Student: The target is a CPCC family cysteine-rich protein from Chryseobacterium: MKKVSREYAKTQLSLYEIFHSTEKELFDILNADYIYRTGKHEGENIPYQSLYDKPVFKFLVKYFNEIVIKGVSNSYLTQILKKSIEDEIEIVGNPEKMYECSCCGYLTLSNRAEYDICRLCSWEDDGTPTSEYEKYSSVNGCTLQEAKNKFLKSFHKKKIIFDKAI

The starting minibinder is: SPLTMAEPHQHAELIVEALANVLPWSEERVARIRARAKEEIERRHPELPRPSDVFDLAISVIHRI

Here is the predicted structure of the unmutated complex.
Amino acid sequence: MKKVSREYAKTQLSLYEIFHSTEKELFDILNADYIYRTGKHEGENIPYQSLYDKPVFKFLVKYFNEIVIKGVSNSYLTQILKKSIEDEIEIVGNPEKMYECSCCGYLTLSNRAEYDICRLCSWEDDGTPTSEYEKYSSVNGCTLQEAKNKFLKSFHKKKIIFDKAI
Amino acid sequence: SPLTMAEPHQHAELIVEALANVLPWSEERVARIRARAKEEIERRHPELPRPSDVFDLAISVIHRI
């Protein structure tokens, strides 16, 4: 049994995701961050020479750790580590506190009813409770039931990266 | 462009350095990873290694110990 900290395991997953992203996807993240921090918009170039420059790469790893994979299950972290570690693995540390998405039922939301977008099914959480499944959601352009049906048709269970609430 | 290196080993070196900046690797482990990456690139020449290939190699070197 090899004990691995959640922080180390998350960093491994974040690096895996970074190196399996396209350069365009990574530069889009860097551009969005620049715009958010400075208030400058289209027409201003971000002076990044390389994704591997020390401050740039450290930012990407931090962004993935704190935003992209926040709330990732310890089960999924174990699965990722088993690609390179043959021993049985115990992840030390608990997942971040997350809230259930009304559409997919997974613990994917950092906050409730604040228009966070579920990273598993893409439902934008406007506060619609599960019981109001026929209510039209203007931000989603459909009802919760329609979104659930789309999710179930397209869901690939192989990539379950969050804990299920139930 | 600077993201598409003319020589594959220079590209791998950039990736290994980036990893060393965010992972708690000793200089000895970094040297071993560089040596293994160089061997692998020389074996595969002339293909430029994908960033994910260099990452997978580096992690396998560390985790097999």
């Amino acid at each position: 049994m090899k004990k691995v900290s959640r922080e180390y395991a998350k960093t491994q997953l974040s690096l895996y995701e970074i190196f399996h992203s396209t350069e365009k996807e990574l530069f889009d993240i860097l551009n969005a961050d620049y715009i958010y921090r400075t208030g400058k918009h289209e027409g201003e170039n971000i002076p990044y020479q390389s994704l591997y420059d020390k401050p740039v790469f450290k930012f990407l790893v931090k962004y993935f750790n704190e935003i992209v994979i926040k709330g990732v299950s310890n089960s999924y972290l174990t699965q990722i580590l088993k690609k390179s570690i043959e021993d049985e693995i115990e992840i030390v540390g608990n997942p971040e506190k997350m809230y259930e998405c009304s559409c997919c039922g997974y613990l994917t939301l950092s906050n409730r009813a604040e228009y966070d977008i579920c990273r598993l099914c893409s439902w934008e959480d406007d506060g619609t409770p599960t019981s109001e499944y026929e209510k039209y959601s203007s931000v989603n352009g459909c009802t919760l039931q329609e979104a659930k049906n789309k999710f179930l048709k397209s869901f690939h269970k192989k990539k379950i990266i969050f804990d299920k609430a139930i | 462009s600077p993201l598409t290196m003319a020589e594959p080993h220079q590209h791998a070196e950039l990736i290994v350095e980036a990893l060393a900046n965010v992972l708690p690797w000793s200089e000895e482990r970094v040297a071993r990873i560089r040596a293994r990456a160089k061997e692998e690139i020389e074996r595969r020449h002339p293909e430029l290694p994908r960033p994910s290939d260099v990452f997978d190699l580096a992690i396998s070197v560390i985790h097999r110990i």

Tutor: None of these binders has been made or tested; all structures and binding effects are predictions.

Student: The first variant changes alanine 18 to lysine, leucine 19 to glutamate and asparagine 21 to aspartate, in helix 1. Ala18 touches target Tyr52 and Phe57, Leu19 target Leu15 and Phe19, and Asn21 target Lys54. Is this likely to make the binder stickier?

Tutor: No, likely far less sticky, and no reliable pose emerges. Charges probably suit this greasy patch poorly, though no single change can be blamed.

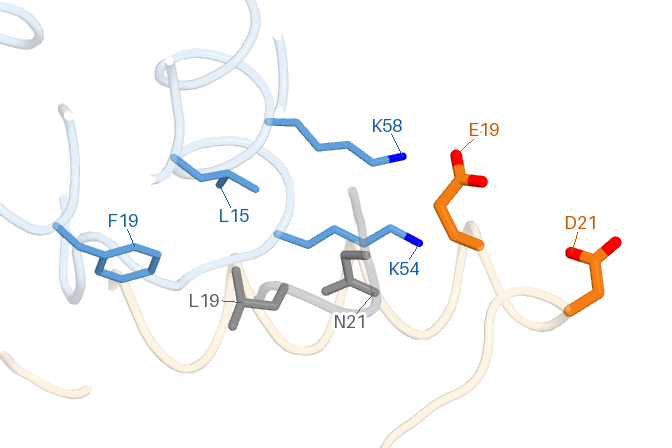
Overlay of asparagine 21 to aspartate and leucine 19 to glutamate (old side chains gray, new orange), with target Leu15, Phe19, Lys54 and Lys58 in blue. In every panel, a dashed line is a polar contact in that particular model; a bond that most other predictions lack is treated as absent in the text.

Student: Binder Phe55, in helix 3, lies against target Leu15, Tyr16 and Phe19. Would binding be better or worse after changing phenylalanine 55 to asparagine?

Tutor: Far worse, by prediction, with no dependable placement. A small amide presumably cannot replace a ring covering three hydrophobic side chains.

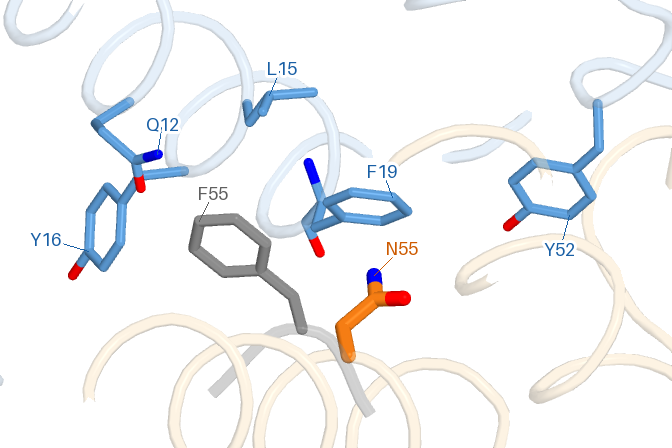
Phenylalanine 55 to asparagine, overlaid near target Leu15, Tyr16 and Phe19.

Student: In helix 1, binder Ile15 meets target Phe19 and Tyr52. Which direction does binding move with isoleucine 15 to serine?

Tutor: Sharply downward in the prediction, and the pose becomes uncertain. Serine is probably too small and polar for those rings.

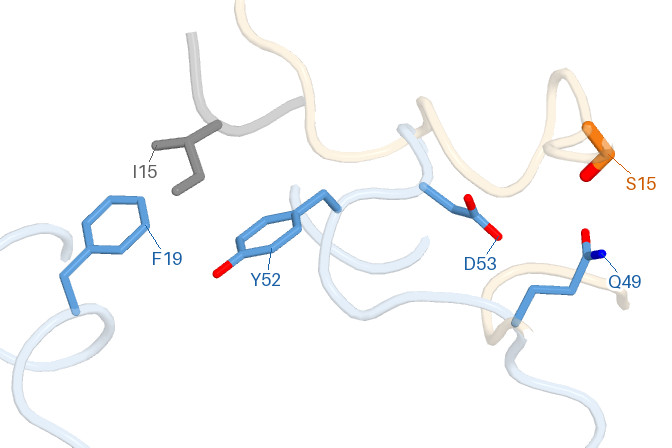
Isoleucine 15 to serine, overlaid near target Phe19 and Tyr52.

Student: And isoleucine 15 to valine, at that same contact: keep or toss?

Tutor: Keep; predicted binding improves greatly, making this the working design. Val15 touches only target Phe19, and the binder shifts. Its Ala6, His11 and Leu14 gain target Tyr52, Phe19 and Phe57 respectively, while its Ala18 leaves Tyr52 and Phe57. A shorter, still hydrophobic side chain may let the helix settle better.

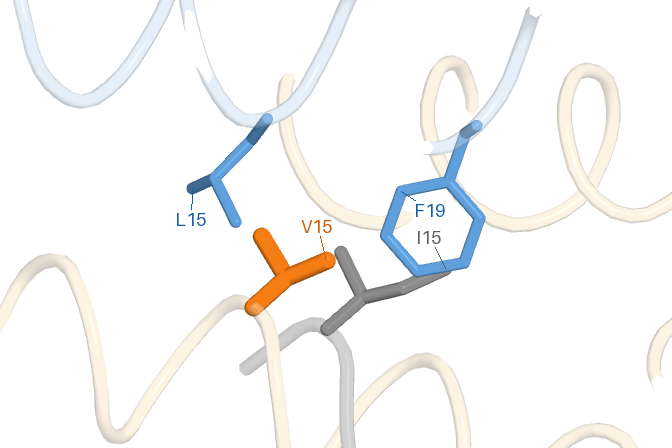
Isoleucine 15 to valine, overlaid near target Leu15 and Phe19.

Student: Binder Leu19 now contacts target Tyr8, Thr11, Gln12 and Leu15, binder Val22 meets target Glu7 and Tyr8, and binder Gln10 has no steady partner. Does changing glutamine 10 to leucine, leucine 19 to tyrosine and valine 22 to lysine reduce binding?

Tutor: Yes, predicted binding falls steeply, leaving no trustworthy pose. Burying a hydroxyl or a charge may be costly, but the three effects cannot be separated.

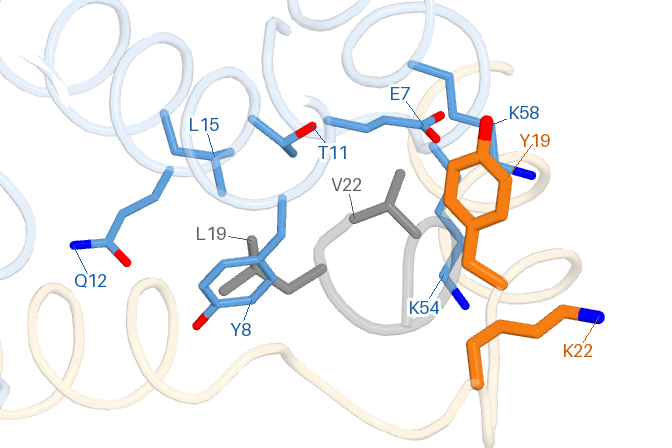
Leucine 19 to tyrosine and valine 22 to lysine, overlaid near target Glu7, Tyr8, Thr11, Gln12 and Leu15.

Student: Binder Asn21 only grazes target Lys58. Is asparagine 21 to glutamate likely to make the binder stickier?

Tutor: No, likely about unchanged, so the working design stays. Glu21 forms a salt bridge with that lysine, but water competes for exposed charges, which may cancel the benefit.

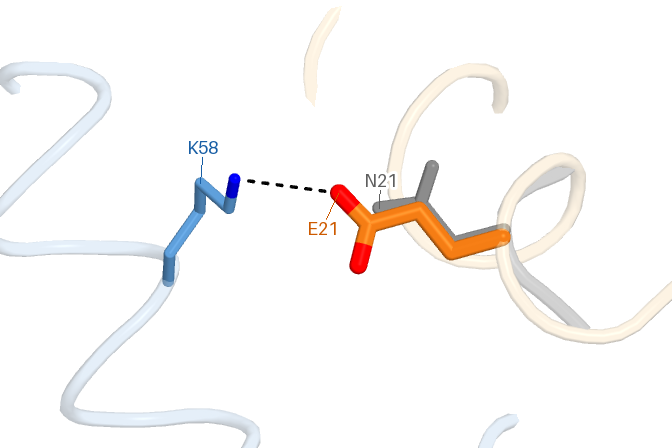
Asparagine 21 to glutamate, beside target Lys58.

Student: Leu3, in the binder's opening loop, rests on target Leu51. Better or worse after leucine 3 to valine?

Tutor: Much worse, the prediction says. Val3 has no steady contact, and the binder shifts: its Ala6, His11 and Leu14 lose their new partners, while its Val15 and Ala18 return to target Tyr52. Leucine's reach may help hold the newer pose.

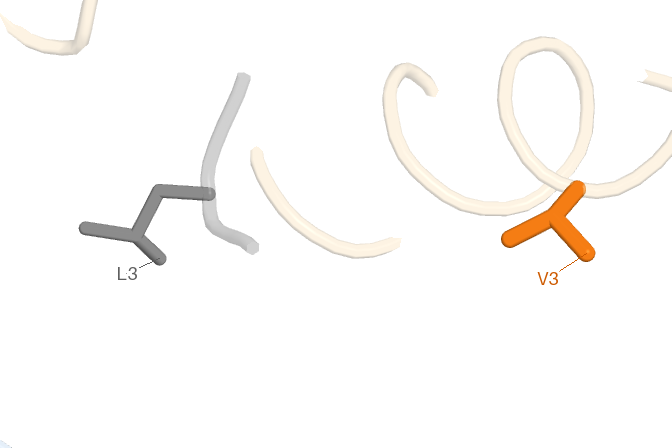
Overlay of leucine 3 to valine.

Student: Next door, binder Pro2 brushes target Tyr52. Which way does binding move with proline 2 to histidine?

Tutor: Far downward, as modelled. His2 finds no lasting partner, the pose shifts, and the same three contacts disappear. Proline's rigidity may matter more than its faint contact.

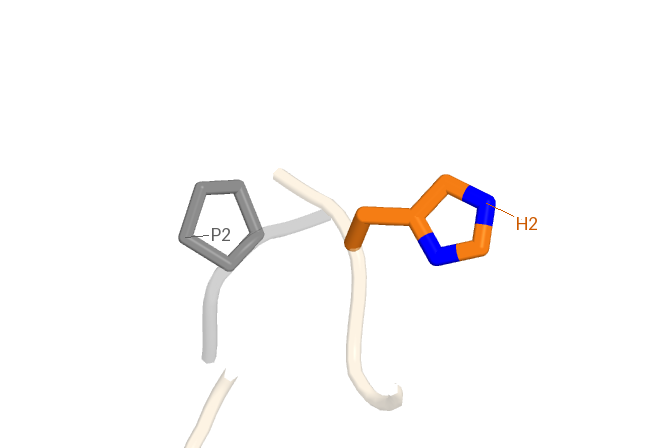
Overlay of proline 2 to histidine.

Student: In the same loop, binder Ala6 sits against target Tyr52. Alanine 6 to serine: keep or toss?

Tutor: Toss; predicted binding worsens. Ser6 loses the tyrosine, and the binder moves, bringing its Val15 and Ala18 there instead. A hydroxyl may suit that ring less than a plain methyl does.

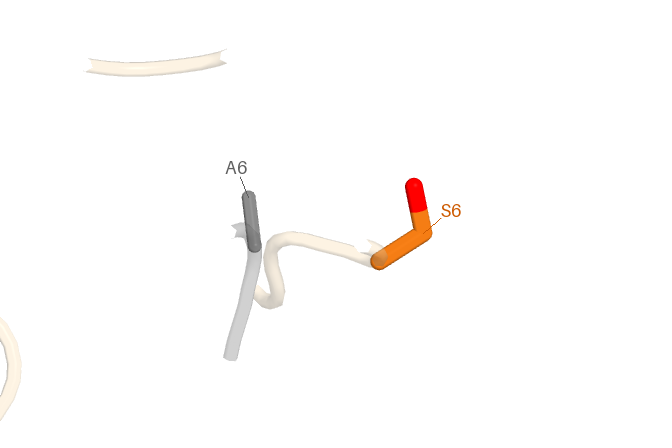
Overlay of alanine 6 to serine.

Student: In helix 1, His11 touches target Phe19, Ala18 target Leu15, and Leu19 target Tyr8, Thr11, Gln12 and Leu15. Does changing histidine 11 to leucine, alanine 18 to glycine and leucine 19 to phenylalanine reduce binding?

Tutor: No, it increases predicted binding, and all three enter the working design. The pose shifts, but binder Leu11 and Phe19 retain their predecessors' partners, while Gly18 only skims the target. Fuller hydrophobic packing may explain the gain, though the credit belongs to the set.

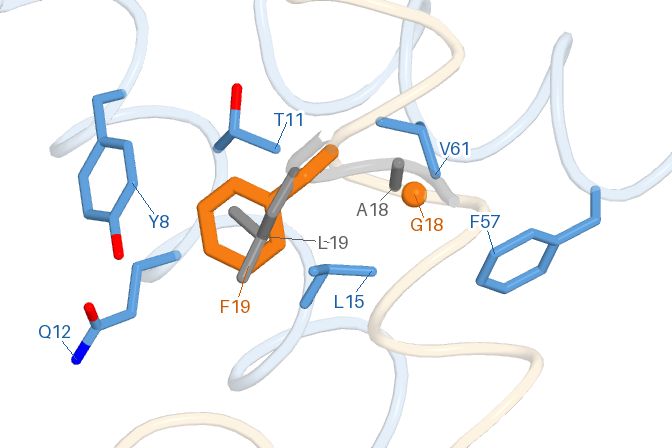
Leucine 19 to phenylalanine and alanine 18 to glycine, with target Tyr8, Thr11, Gln12, Leu15, Phe57 and Val61.

Student: Binder Leu3 and Gln10 now touch target Tyr52, and Arg64 in helix 3 grazes target Lys2. Are leucine 3 to histidine, glutamine 10 to arginine and arginine 64 to lysine likely to make it stickier?

Tutor: No, likely less sticky. His3 meets target Phe19, Arg10 hydrogen-bonds to the backbone of target Tyr52, and Lys64 has no stable contact. Binder Pro2 loses a backbone hydrogen bond to that tyrosine, so a disturbed loop is one possible cause.

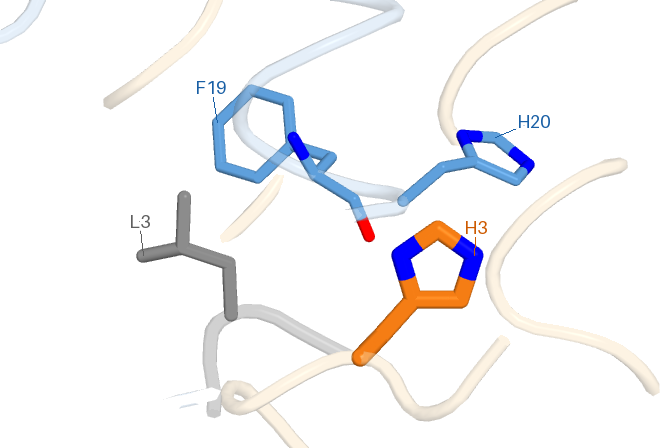
Leucine 3 to histidine, overlaid near target Phe19 and His20.

Student: Besides Leu3 on target Tyr52, the binder has Thr4 on target Phe19, while its Pro51 in helix 3 lacks a steady partner. Better or worse after leucine 3 to isoleucine, threonine 4 to methionine and proline 51 to isoleucine?

Tutor: Far worse is the expectation. Ile3 contacts target Phe19 and Leu51, Met4 just reaches target Ser21, and Ile51 stays unengaged. Binder Ser1 loses its hydrogen bond to the backbone of target Phe19. The loop or helix 3 may be strained, but the contacts hardly explain so large a drop.

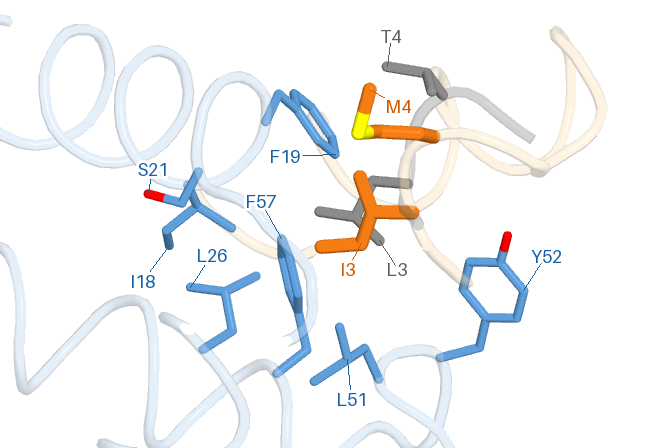
Leucine 3 to isoleucine and threonine 4 to methionine, with target Phe19, Ser21, Leu51 and Tyr52.

Student: Binder Asn21 now leans on target Lys58. Which direction does binding move with asparagine 21 to glutamate in this setting?

Tutor: Downward, by prediction. The salt bridge forms again, but binder Ser1 and Pro2 lose their hydrogen bonds to the target. Those losses may be why a previously neutral change now costs something.

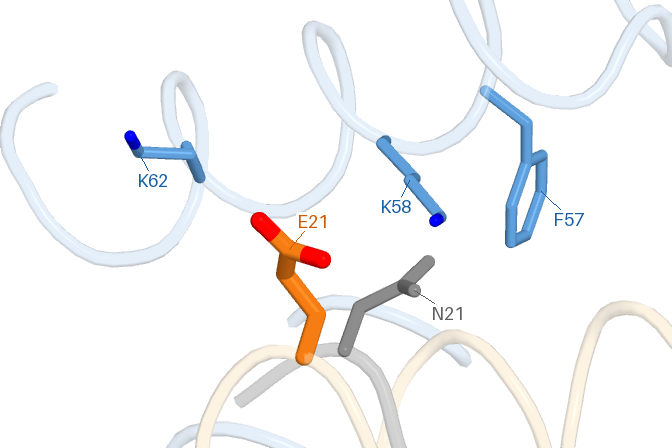
Asparagine 21 to glutamate, with target Phe57, Lys58 and Lys62.

Student: Binder Gly18 lightly touches target Thr11, Leu15, Phe57 and Val61. Glycine 18 to alanine: keep or toss?

Tutor: Keep; computed binding improves, and this becomes the working design. Ala18 nestles against target Leu15 and Val61, while binder Leu11 moves from target Phe19 to Tyr52. The methyl probably fills a gap and steadies the helix. Those same two loop hydrogen bonds vanish here too, so they seem dispensable.

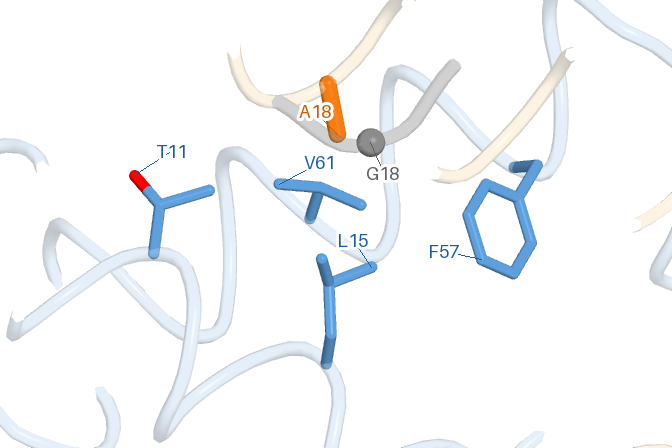
Glycine 18 to alanine, with target Thr11, Leu15, Phe57 and Val61.

Student: Binder His63, in helix 3, hydrogen-bonds to target Tyr8, Gln12 and the Ser84 backbone, and lies against target Ser84 and Ile85. Does histidine 63 to phenylalanine reduce binding?

Tutor: Yes, it greatly reduces predicted binding. Phe63 touches target Lys2, Tyr8 and Ile85, but its ring cannot make those hydrogen bonds. Packing alone apparently cannot replace them.

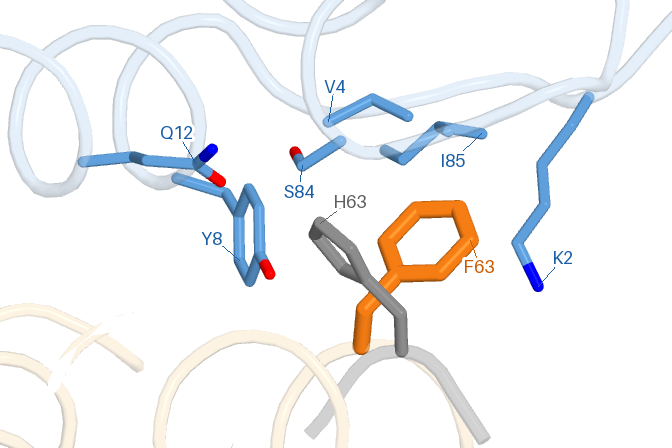
Histidine 63 to phenylalanine, with target Lys2, Tyr8, Gln12, Ser84 and Ile85.

Student: Binder Leu14 contacts target Tyr52, Lys54 and Phe57, Val15 meets target Phe19, and Ile62 in helix 3 meets target Tyr8. Are leucine 14 to methionine, valine 15 to tryptophan and isoleucine 62 to phenylalanine likely to add stickiness?

Tutor: No, the binder is likely much less sticky, with no convincing pose. Crowding by tryptophan would fit valine's advantage over isoleucine, but the other changes could contribute.

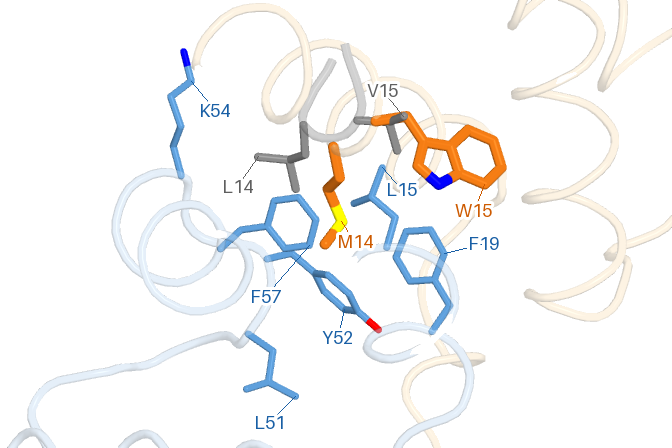
Leucine 14 to methionine and valine 15 to tryptophan, with target Phe19, Tyr52, Lys54 and Phe57.

Student: The binder's Phe19 covers target Tyr8, Thr11, Gln12 and Leu15. Would it bind better or worse after phenylalanine 19 to leucine?

Tutor: Worse, as modelled. Leu19 keeps those partners, but binder Ala18 loses target Val61 and binder Ile62 loses target Tyr8. The larger ring probably fills this site better.

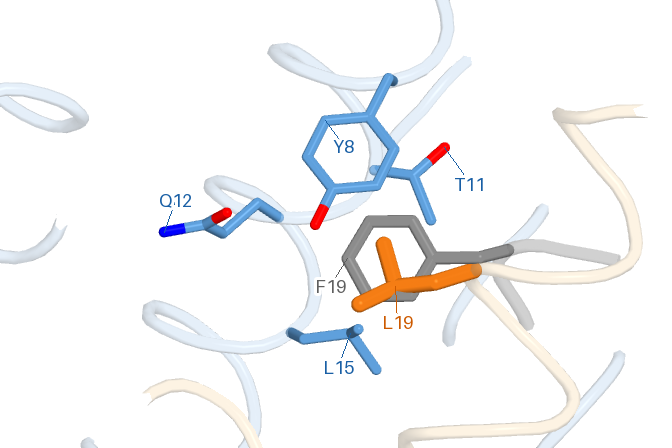
Phenylalanine 19 to leucine, with target Tyr8, Thr11, Gln12 and Leu15.

Student: Binder Leu23, in the loop after helix 1, touches target Tyr8. Which way does binding move with leucine 23 to phenylalanine?

Tutor: Downward, in the prediction. Phe23 still meets that tyrosine, and binder Val22 and Ser52 gain target Thr11 and His20 respectively, so the contacts leave the decline unexplained.

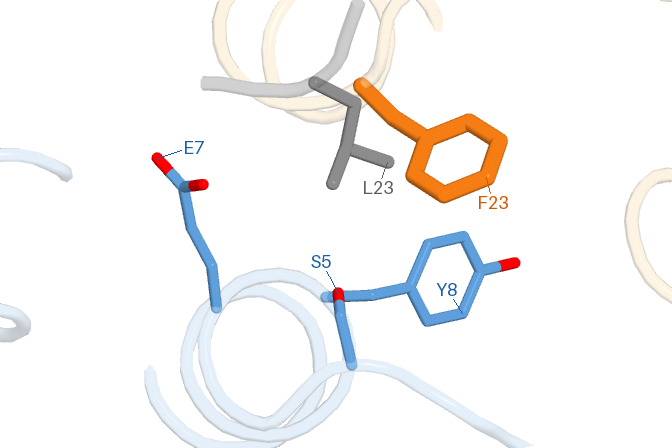
Leucine 23 to phenylalanine, with target Ser5, Glu7 and Tyr8.

Student: Which design ranks highest overall?

Tutor: The one carrying histidine 11 to leucine, isoleucine 15 to valine and leucine 19 to phenylalanine, with Ala18 restored. Its interface is confidently modelled, and its predicted binding is far better than the start's: SPLTMAEPHQLAELVVEAFANVLPWSEERVARIRARAKEEIERRHPELPRPSDVFDLAISVIHRI

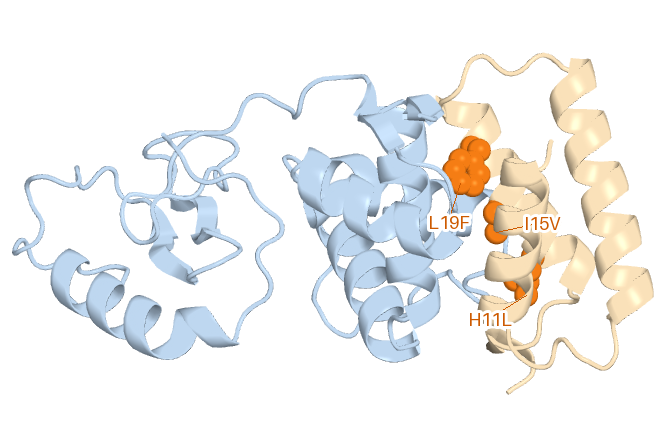
The final complex, with the target pale blue, the binder pale orange and side chains that differ from the start as orange spheres.

Student: So what does this target want from a binder?

Tutor: The predictions favor a hydrophobic face with carefully sized side chains. On helix 1, that means compact Val15 against target Phe19, alanine rather than glycine at 18 against target Leu15 and Val61, and phenylalanine at 19 across target Tyr8, Thr11, Gln12 and Leu15. Binder Leu11 and Leu14 cover target Tyr52, though neither is changed alone.

On helix 3, they favor aromatic Phe55 over target Leu15, Tyr16 and Phe19, and His63 hydrogen-bonding to target Tyr8, Gln12 and Ser84. In the binder's loops, they favor keeping Pro2, Leu3, Ala6 and Leu23. They argue against putting polar or charged groups on the hydrophobic face, adding bulk indiscriminately, or counting on a salt bridge to target Lys58 to strengthen binding.